# A minibinder against a DUF167 domain-containing protein

The target was a DUF167 domain-containing protein from Betaproteobacteria: MNVHARPGAKKDAVAGIFDNKLKVALAAPPVDGKANAKLCAFLAKKIGTAKSGVTLISGETSRDKRVRISGVAPEAVLKALSPEEN

The starting design was a 94-residue minibinder: SNHYSLEEKELRMMETDLEIIGRFVTKKQREKVRKIFNELAKKYGVEAMLGMGPYKKGKYALFIVIFAGNDEEKIKKFLEEFKEEVRKIREEDQ

In silico complex, binder last:
Amino acid sequence: MNVHARPGAKKDAVAGIFDNKLKVALAAPPVDGKANAKLCAFLAKKIGTAKSGVTLISGETSRDKRVRISGVAPEAVLKALSPEEN
Amino acid sequence: SNHYSLEEKELRMMETDLEIIGRFVTKKQREKVRKIFNELAKKYGVEAMLGMGPYKKGKYALFIVIFAGNDEEKIKKFLEEFKEEVRKIREEDQ
């Protein structure tokens, strides 16, 4: 996904559609909690689980983030975030 | 017998950690990154899958799907070393 979040920017992490490319890791959010919440909501929608099923567990102020995902199997997470086949 | 699965399935198999690596690699770096990932996952005994997706022309985003049940200290060491090796790979290219 070609989503690019910056403080005061016009784009939000949730604006992307899946366009035969992975769009999740492109949300290089700023260090505030609003960008992180938008990332988690975007992931929940993309993966097909509840908003409460995606929580940030580390990296709140870092480019490297760890998110816990509930309600789906690991293979479903990878498939949802993988590029389209052709 | 063989009917424990429903409760345990709901409790444990329904959680996965996703590690988003805030770095991108080039197309030519992908194989090195995949090789290092596999070596380190084996070294630390971490069950995980590497994802690499196109970000923009010539660049690929990195993420790791980590299965439930891994030892947290092993995950931490694995990720620290993986990120350092990715940094080295990125620096080798001009």

The site combined a strand edge with a helical surface. Backbone hydrogen bonds paired the binder's first strand with target Lys65, Val67 and Ile69, while binder Met49, Phe63, Val65 and Phe67 covered a nonpolar patch formed by target Pro74, Val77, Leu78 and Leu81. Target Arg63, Asp64, Arg66 and Arg68 lined the strand and its preceding loop with charge.

All structures and effects on binding described here were computed predictions, not laboratory measurements. Each mutant was made from the current lead, the best design up to that point. Residues belong to the binder unless marked as the target's.

## The paired strand and the helical patch

With Glu15Leu, Met49Leu, Pro54Ala and Leu62Met, predicted affinity fell sharply. Glu15 had rested against target Ser70, and Met49 against target Pro74 and Leu78, while the other positions made little or no contact. Branched leucine may have fitted the patch less well than flexible methionine, but the mutant could not be placed reliably on the target, so its new contacts were unknown.

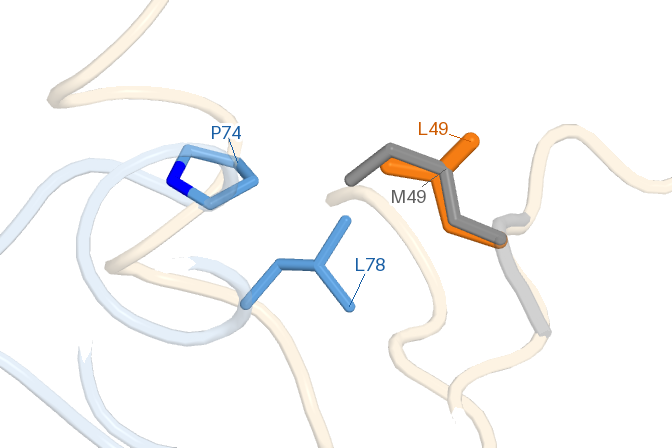
Met49Leu laid onto the lead's pose near target Pro74 and Leu78, with the old side chain gray, the new one orange and target residues blue. These views use one predicted model apiece and draw its polar contacts as dashes; the text follows the consensus of the predictions, so the two can differ.

The Glu19Pro and Phe67Leu mutant was classified by prediction as strongly affinity-reducing. Glu19 had brushed target Asp64, Lys65 and Arg66, and Phe67 had covered target Pro74. No dependable complex emerged. Proline restricts the backbone and could have distorted the pairing strand, while leucine offered less surface than the aromatic ring.

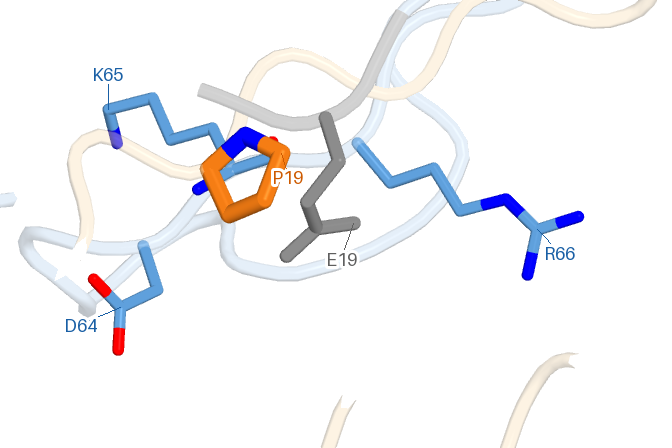
Glu19Pro on the lead's pose, beside target Asp64, Lys65 and Arg66.

When it included Val65Ile and Glu72Lys, the binder was expected to underperform the current lead by far. Val65 had nestled among target Pro74, Val77 and Leu78, and Glu72 had formed a salt bridge with target Arg66. Crowding and charge repulsion were both plausible, although the new arrangement was uncertain.

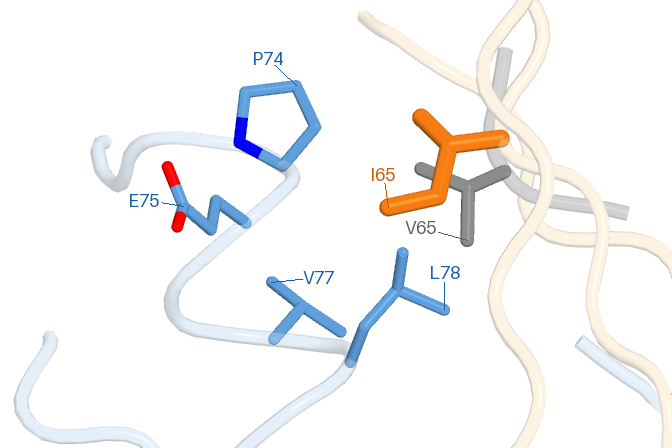
Val65Ile among target Pro74, Glu75, Val77 and Leu78.

With Met13Gly and Ala61Tyr, computed affinity dropped steeply. Met13 had only grazed target Val72, Ala73 and Pro74, and Ala61 had lacked a steady partner. These contacts did not explain the loss, and the mutant gave no trustworthy pose.

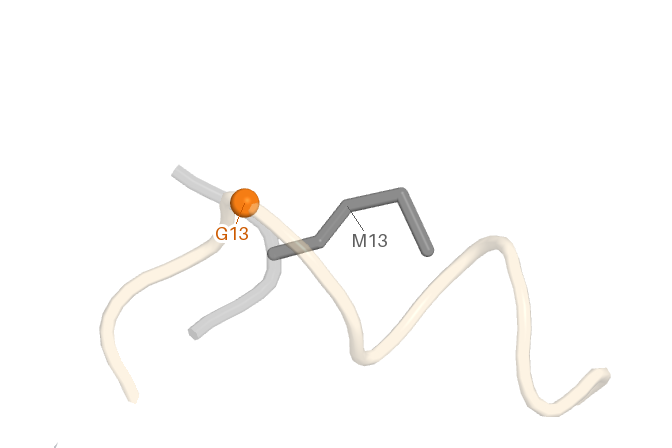
Met13Gly laid onto the lead's pose.

Prediction classed the Lys9Ile, Glu10Ile, Thr16Ile and Leu62Pro mutant as much weaker, with no settled binding mode. Of these residues only Thr16 had engaged the target, hydrogen-bonding to its Ile69 backbone and touching its Pro74. Isoleucine may have been too bulky there, or proline may have disrupted the binder's fourth strand.

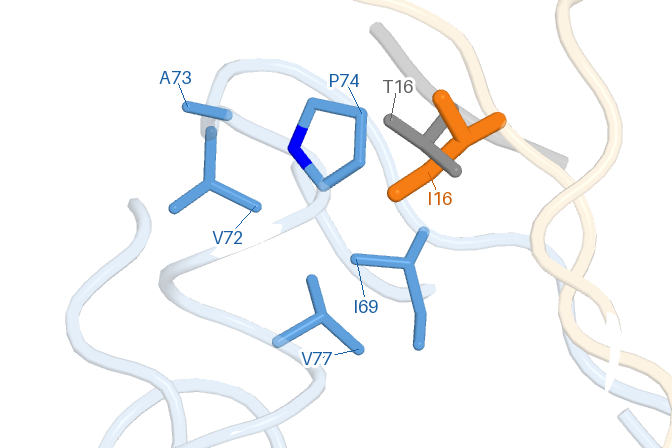
Thr16Ile near target Ile69, Val72, Pro74 and Val77.

## The sheet face and its margins

Carrying Glu19Trp, Tyr55Arg, Ala61Val and Ile66Thr, the binder was predicted to trail the current lead badly. The clearest earlier contact had been Tyr55 against target Leu26, a nonpolar partner that might have suited arginine poorly. Without a credible model of the complex, the cause remained open.

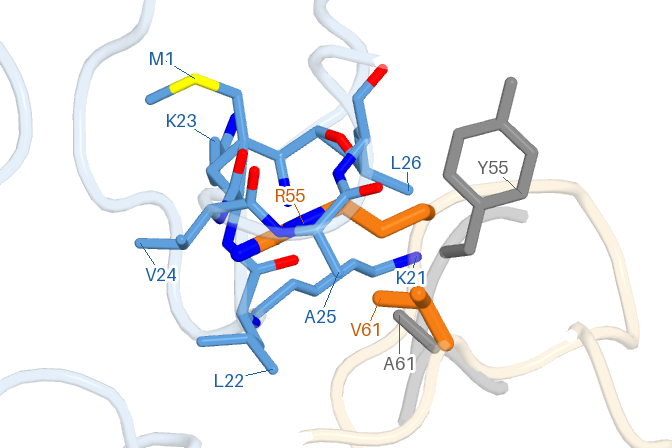
Tyr55Arg and Ala61Val on the lead's pose, near target Lys23, Ala25 and Leu26.

With Leu18Lys, Leu62Arg, Val65Ile and Lys83Glu, modelled affinity fell greatly and the binder's placement became uncertain. Leu18 had sat against target Leu43, Ile69 and Leu81, where a charge would probably be costly to bury. Lys83 had paired with target Asp64, which glutamate would tend to repel.

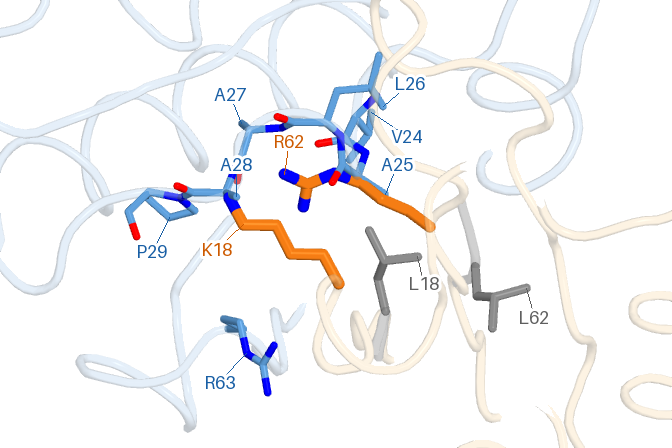
Leu18Lys and Leu62Arg on the lead's pose, with target Leu26, Pro29 and Arg63.

The Glu19Gln and Ala61Ile mutant was computed to be strongly affinity-reducing. Neither original residue had made firm contact, and no reliable new pose offered an explanation. Tyrosine, valine and isoleucine at position 61 had now all accompanied large losses, suggesting limited room, though none was tested alone.

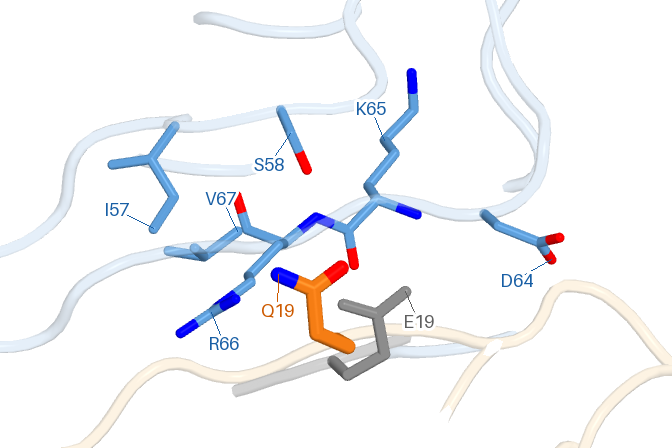
Glu19Gln on the lead's pose, near target Asp64, Lys65 and Arg66.

As long as it included Tyr55Val and Glu72Gly, the binder was expected to fall far short of the current lead. The substitutions removed the ring that had met target Leu26 and the carboxylate that had paired with target Arg66. Either loss could have mattered, but the mutant's contacts were unresolved.

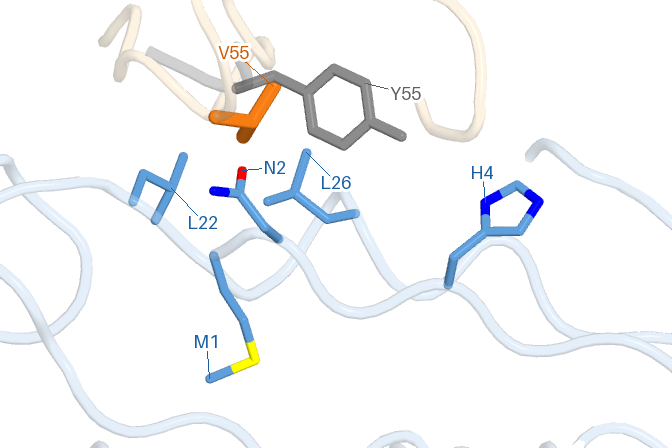
Tyr55Val on the lead's pose, near target Leu22 and Leu26.

With Pro54Lys and Phe63Tyr, predicted affinity declined steeply, and no convincing complex remained. Pro54 had skimmed target Leu22, while Phe63 had lain against target Leu78 and Leu81. Tyrosine's hydroxyl may have lacked a partner among those leucines, though the new lysine could also have been responsible.

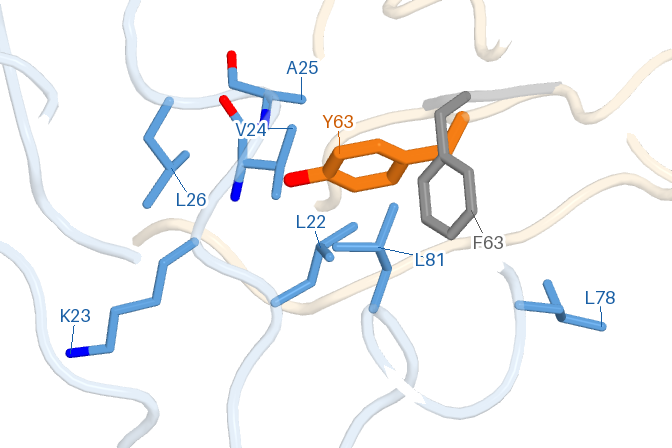
Phe63Tyr on the lead's pose, with target Leu26, Leu78 and Leu81.

## The strand edge and the charged loop

The Glu15His and Thr16Val mutant was classed as much weaker in predicted binding. The original residues had contacted target Ser70, Ile69 and Pro74, but their replacements could not be located with confidence. Since valine resembles threonine in shape, the missing hydroxyl or the lost charge at position 15 seemed likelier causes than bulk at position 16.

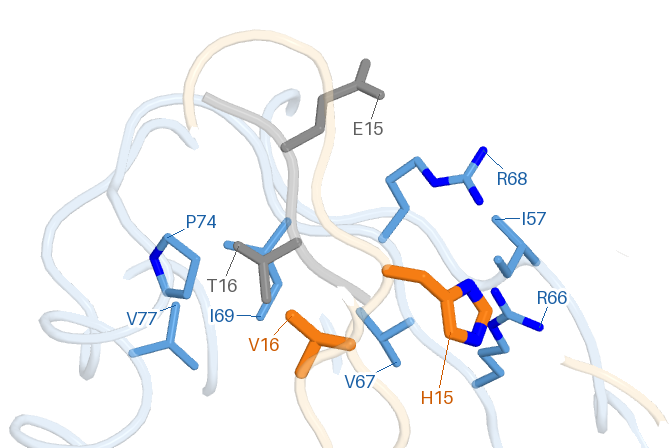
Thr16Val and Glu15His on the lead's pose, beside target Arg68, Ile69 and Pro74.

Bearing Met13Leu, Asp17Asn, Phe24Ala and Tyr55Lys, the binder was predicted to lag far behind the current lead. Asp17 had formed salt bridges with target Arg66 and Arg68, which neutral asparagine could not reproduce, and the ring facing target Leu26 was again removed. No secure pose distinguished these possible causes, and the starting design remained the lead.

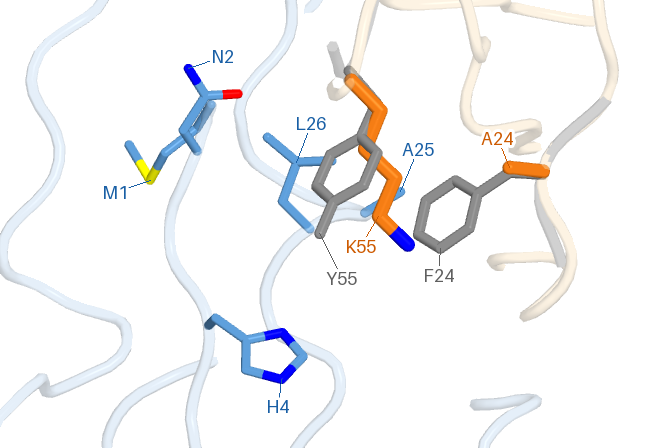
Tyr55Lys and Phe24Ala on the lead's pose, near target His4, Ala25 and Leu26.

With Thr16Ser and Asp17Glu, predicted affinity rose. Ser16 kept the backbone hydrogen bond to target Ile69 and the contact with target Pro74. Glu17 preserved the salt bridges to target Arg66 and Arg68, and its packing shifted from target Arg66 to target Ile57. Met14 also gained contact with target Ala73. Glutamate's longer reach may have helped, although the substitutions were not separated. Both were carried forward in the new lead.

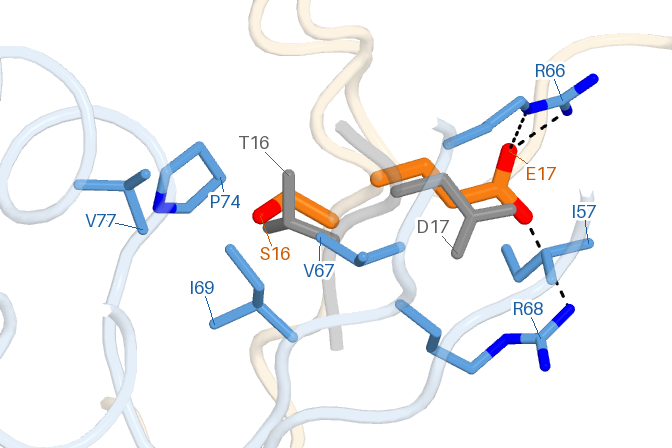
Asp17Glu and Thr16Ser with target Ile57, Arg66, Arg68 and Ile69.

The Ile21Met, Gly22Asp, Gly53Ser and Lys57Asn mutant was classified by prediction as affinity-enhancing. Asp22 retained glycine's backbone hydrogen bond to target Asp64 and added packing and a salt bridge with target Arg63. Met21 and Ser53 touched the target only lightly, and Asn57 made no steady contact. The new charge pair was thus a plausible but unproven cause. All four substitutions entered the current lead.

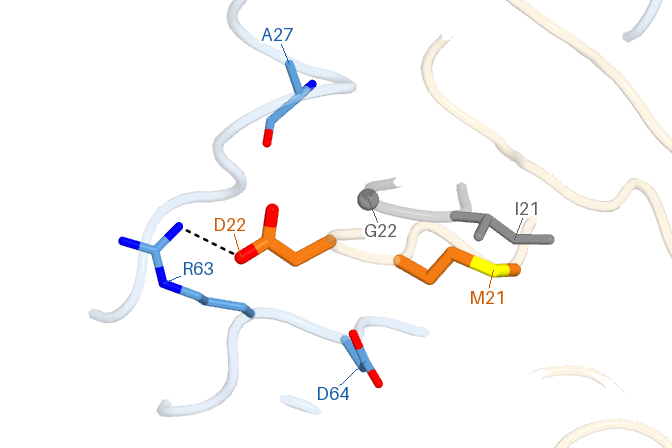
Gly22Asp and Ile21Met near target Ala27, Arg63 and Asp64.

## The turn into the target helix

Once Ser16Gln and Met21Phe were included, the binder was expected to underperform the current lead. Gln16 kept serine's contacts, added hydrogen bonds to the backbone of target Ile69 and Val72, and reached target Val77. Phe21 settled against target Asp64, but Phe67 lost a contact that the lead made with target Glu75. The larger side chains may have shifted the binder, offsetting their added contacts.

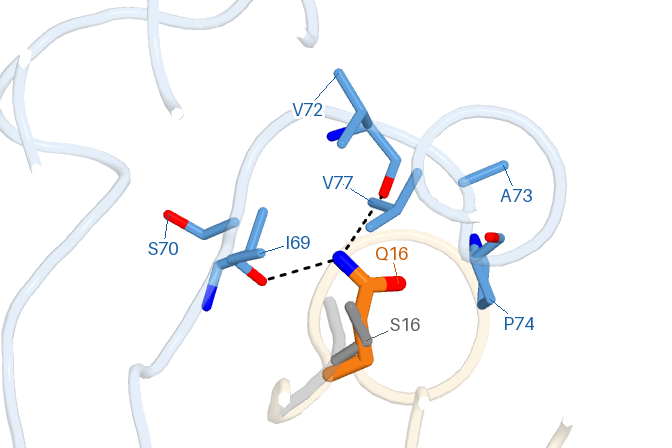
Ser16Gln among target Ile69, Val72, Pro74 and Val77.

With Glu17Ile and Phe67Asn, computed affinity fell sharply and the complex became ill-defined. Isoleucine could not supply the charge that had paired with target Arg66 and Arg68, while asparagine replaced the ring covering target Pro74 and Glu75 with a small polar group. Either mismatch might have contributed.

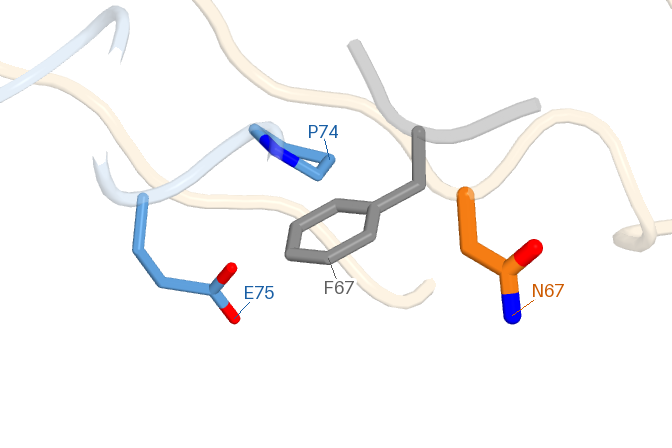
Phe67Asn on the lead's pose, beside target Pro74 and Glu75.

The Met14Trp, Arg34His, Leu50Ile and Leu79Tyr mutant was predicted to be affinity-reducing. Trp14 kept the backbone hydrogen bond to target Gly71 and the contact with target Val72, but lost that with target Ala73. Glu17 also ceased to pack against target Arg66, while the other substituted positions made little or no contact. Reduced packing may have explained the decline, and the current lead was retained.

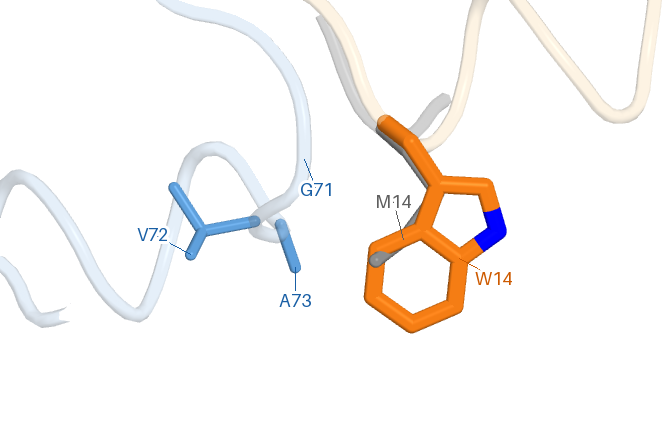
Met14Trp beside target Gly71, Val72 and Ala73.

## The interface as a whole

The best design combined Thr16Ser, Asp17Glu, Ile21Met, Gly22Asp, Gly53Ser and Lys57Asn. It had a confidently modelled interface and was predicted to bind far better than the starting design.

Its sequence was: SNHYSLEEKELRMMESELEIMDRFVTKKQREKVRKIFNELAKKYGVEAMLGMSPYKNGKYALFIVIFAGNDEEKIKKFLEEFKEEVRKIREEDQ

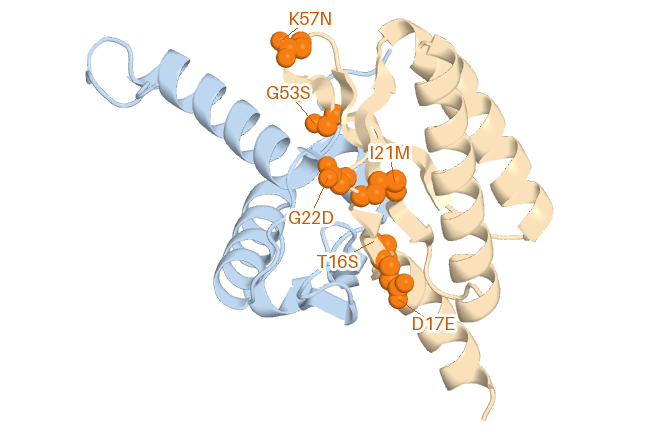
The final complex, with the target pale blue, the binder pale orange and side chains differing from the start as orange spheres.

The predictions favored a binder whose backbone paired with the target strand through positions 16, 18 and 20, with a small polar residue at 16 and hydrophobic residues at 18 and 20. Acidic side chains at 17, 19 and 72 met target Arg66, with Glu17 also reaching target Arg68. Asp22 complemented target Arg63, and basic Arg23 and Lys83 complemented target Asp64. Nonpolar Met14, Met49, Phe63, Val65 and Phe67 covered the target's helical patch and the turn before it.

Because every mutant combined substitutions, preferences at single positions remained inferences. Within that limit, the predictions favored avoiding proline substitutions in the strands, loss or reversal of paired charges, polar groups at hydrophobic contacts, replacement of Tyr55, and added bulk at positions 14, 16, 61 and 65.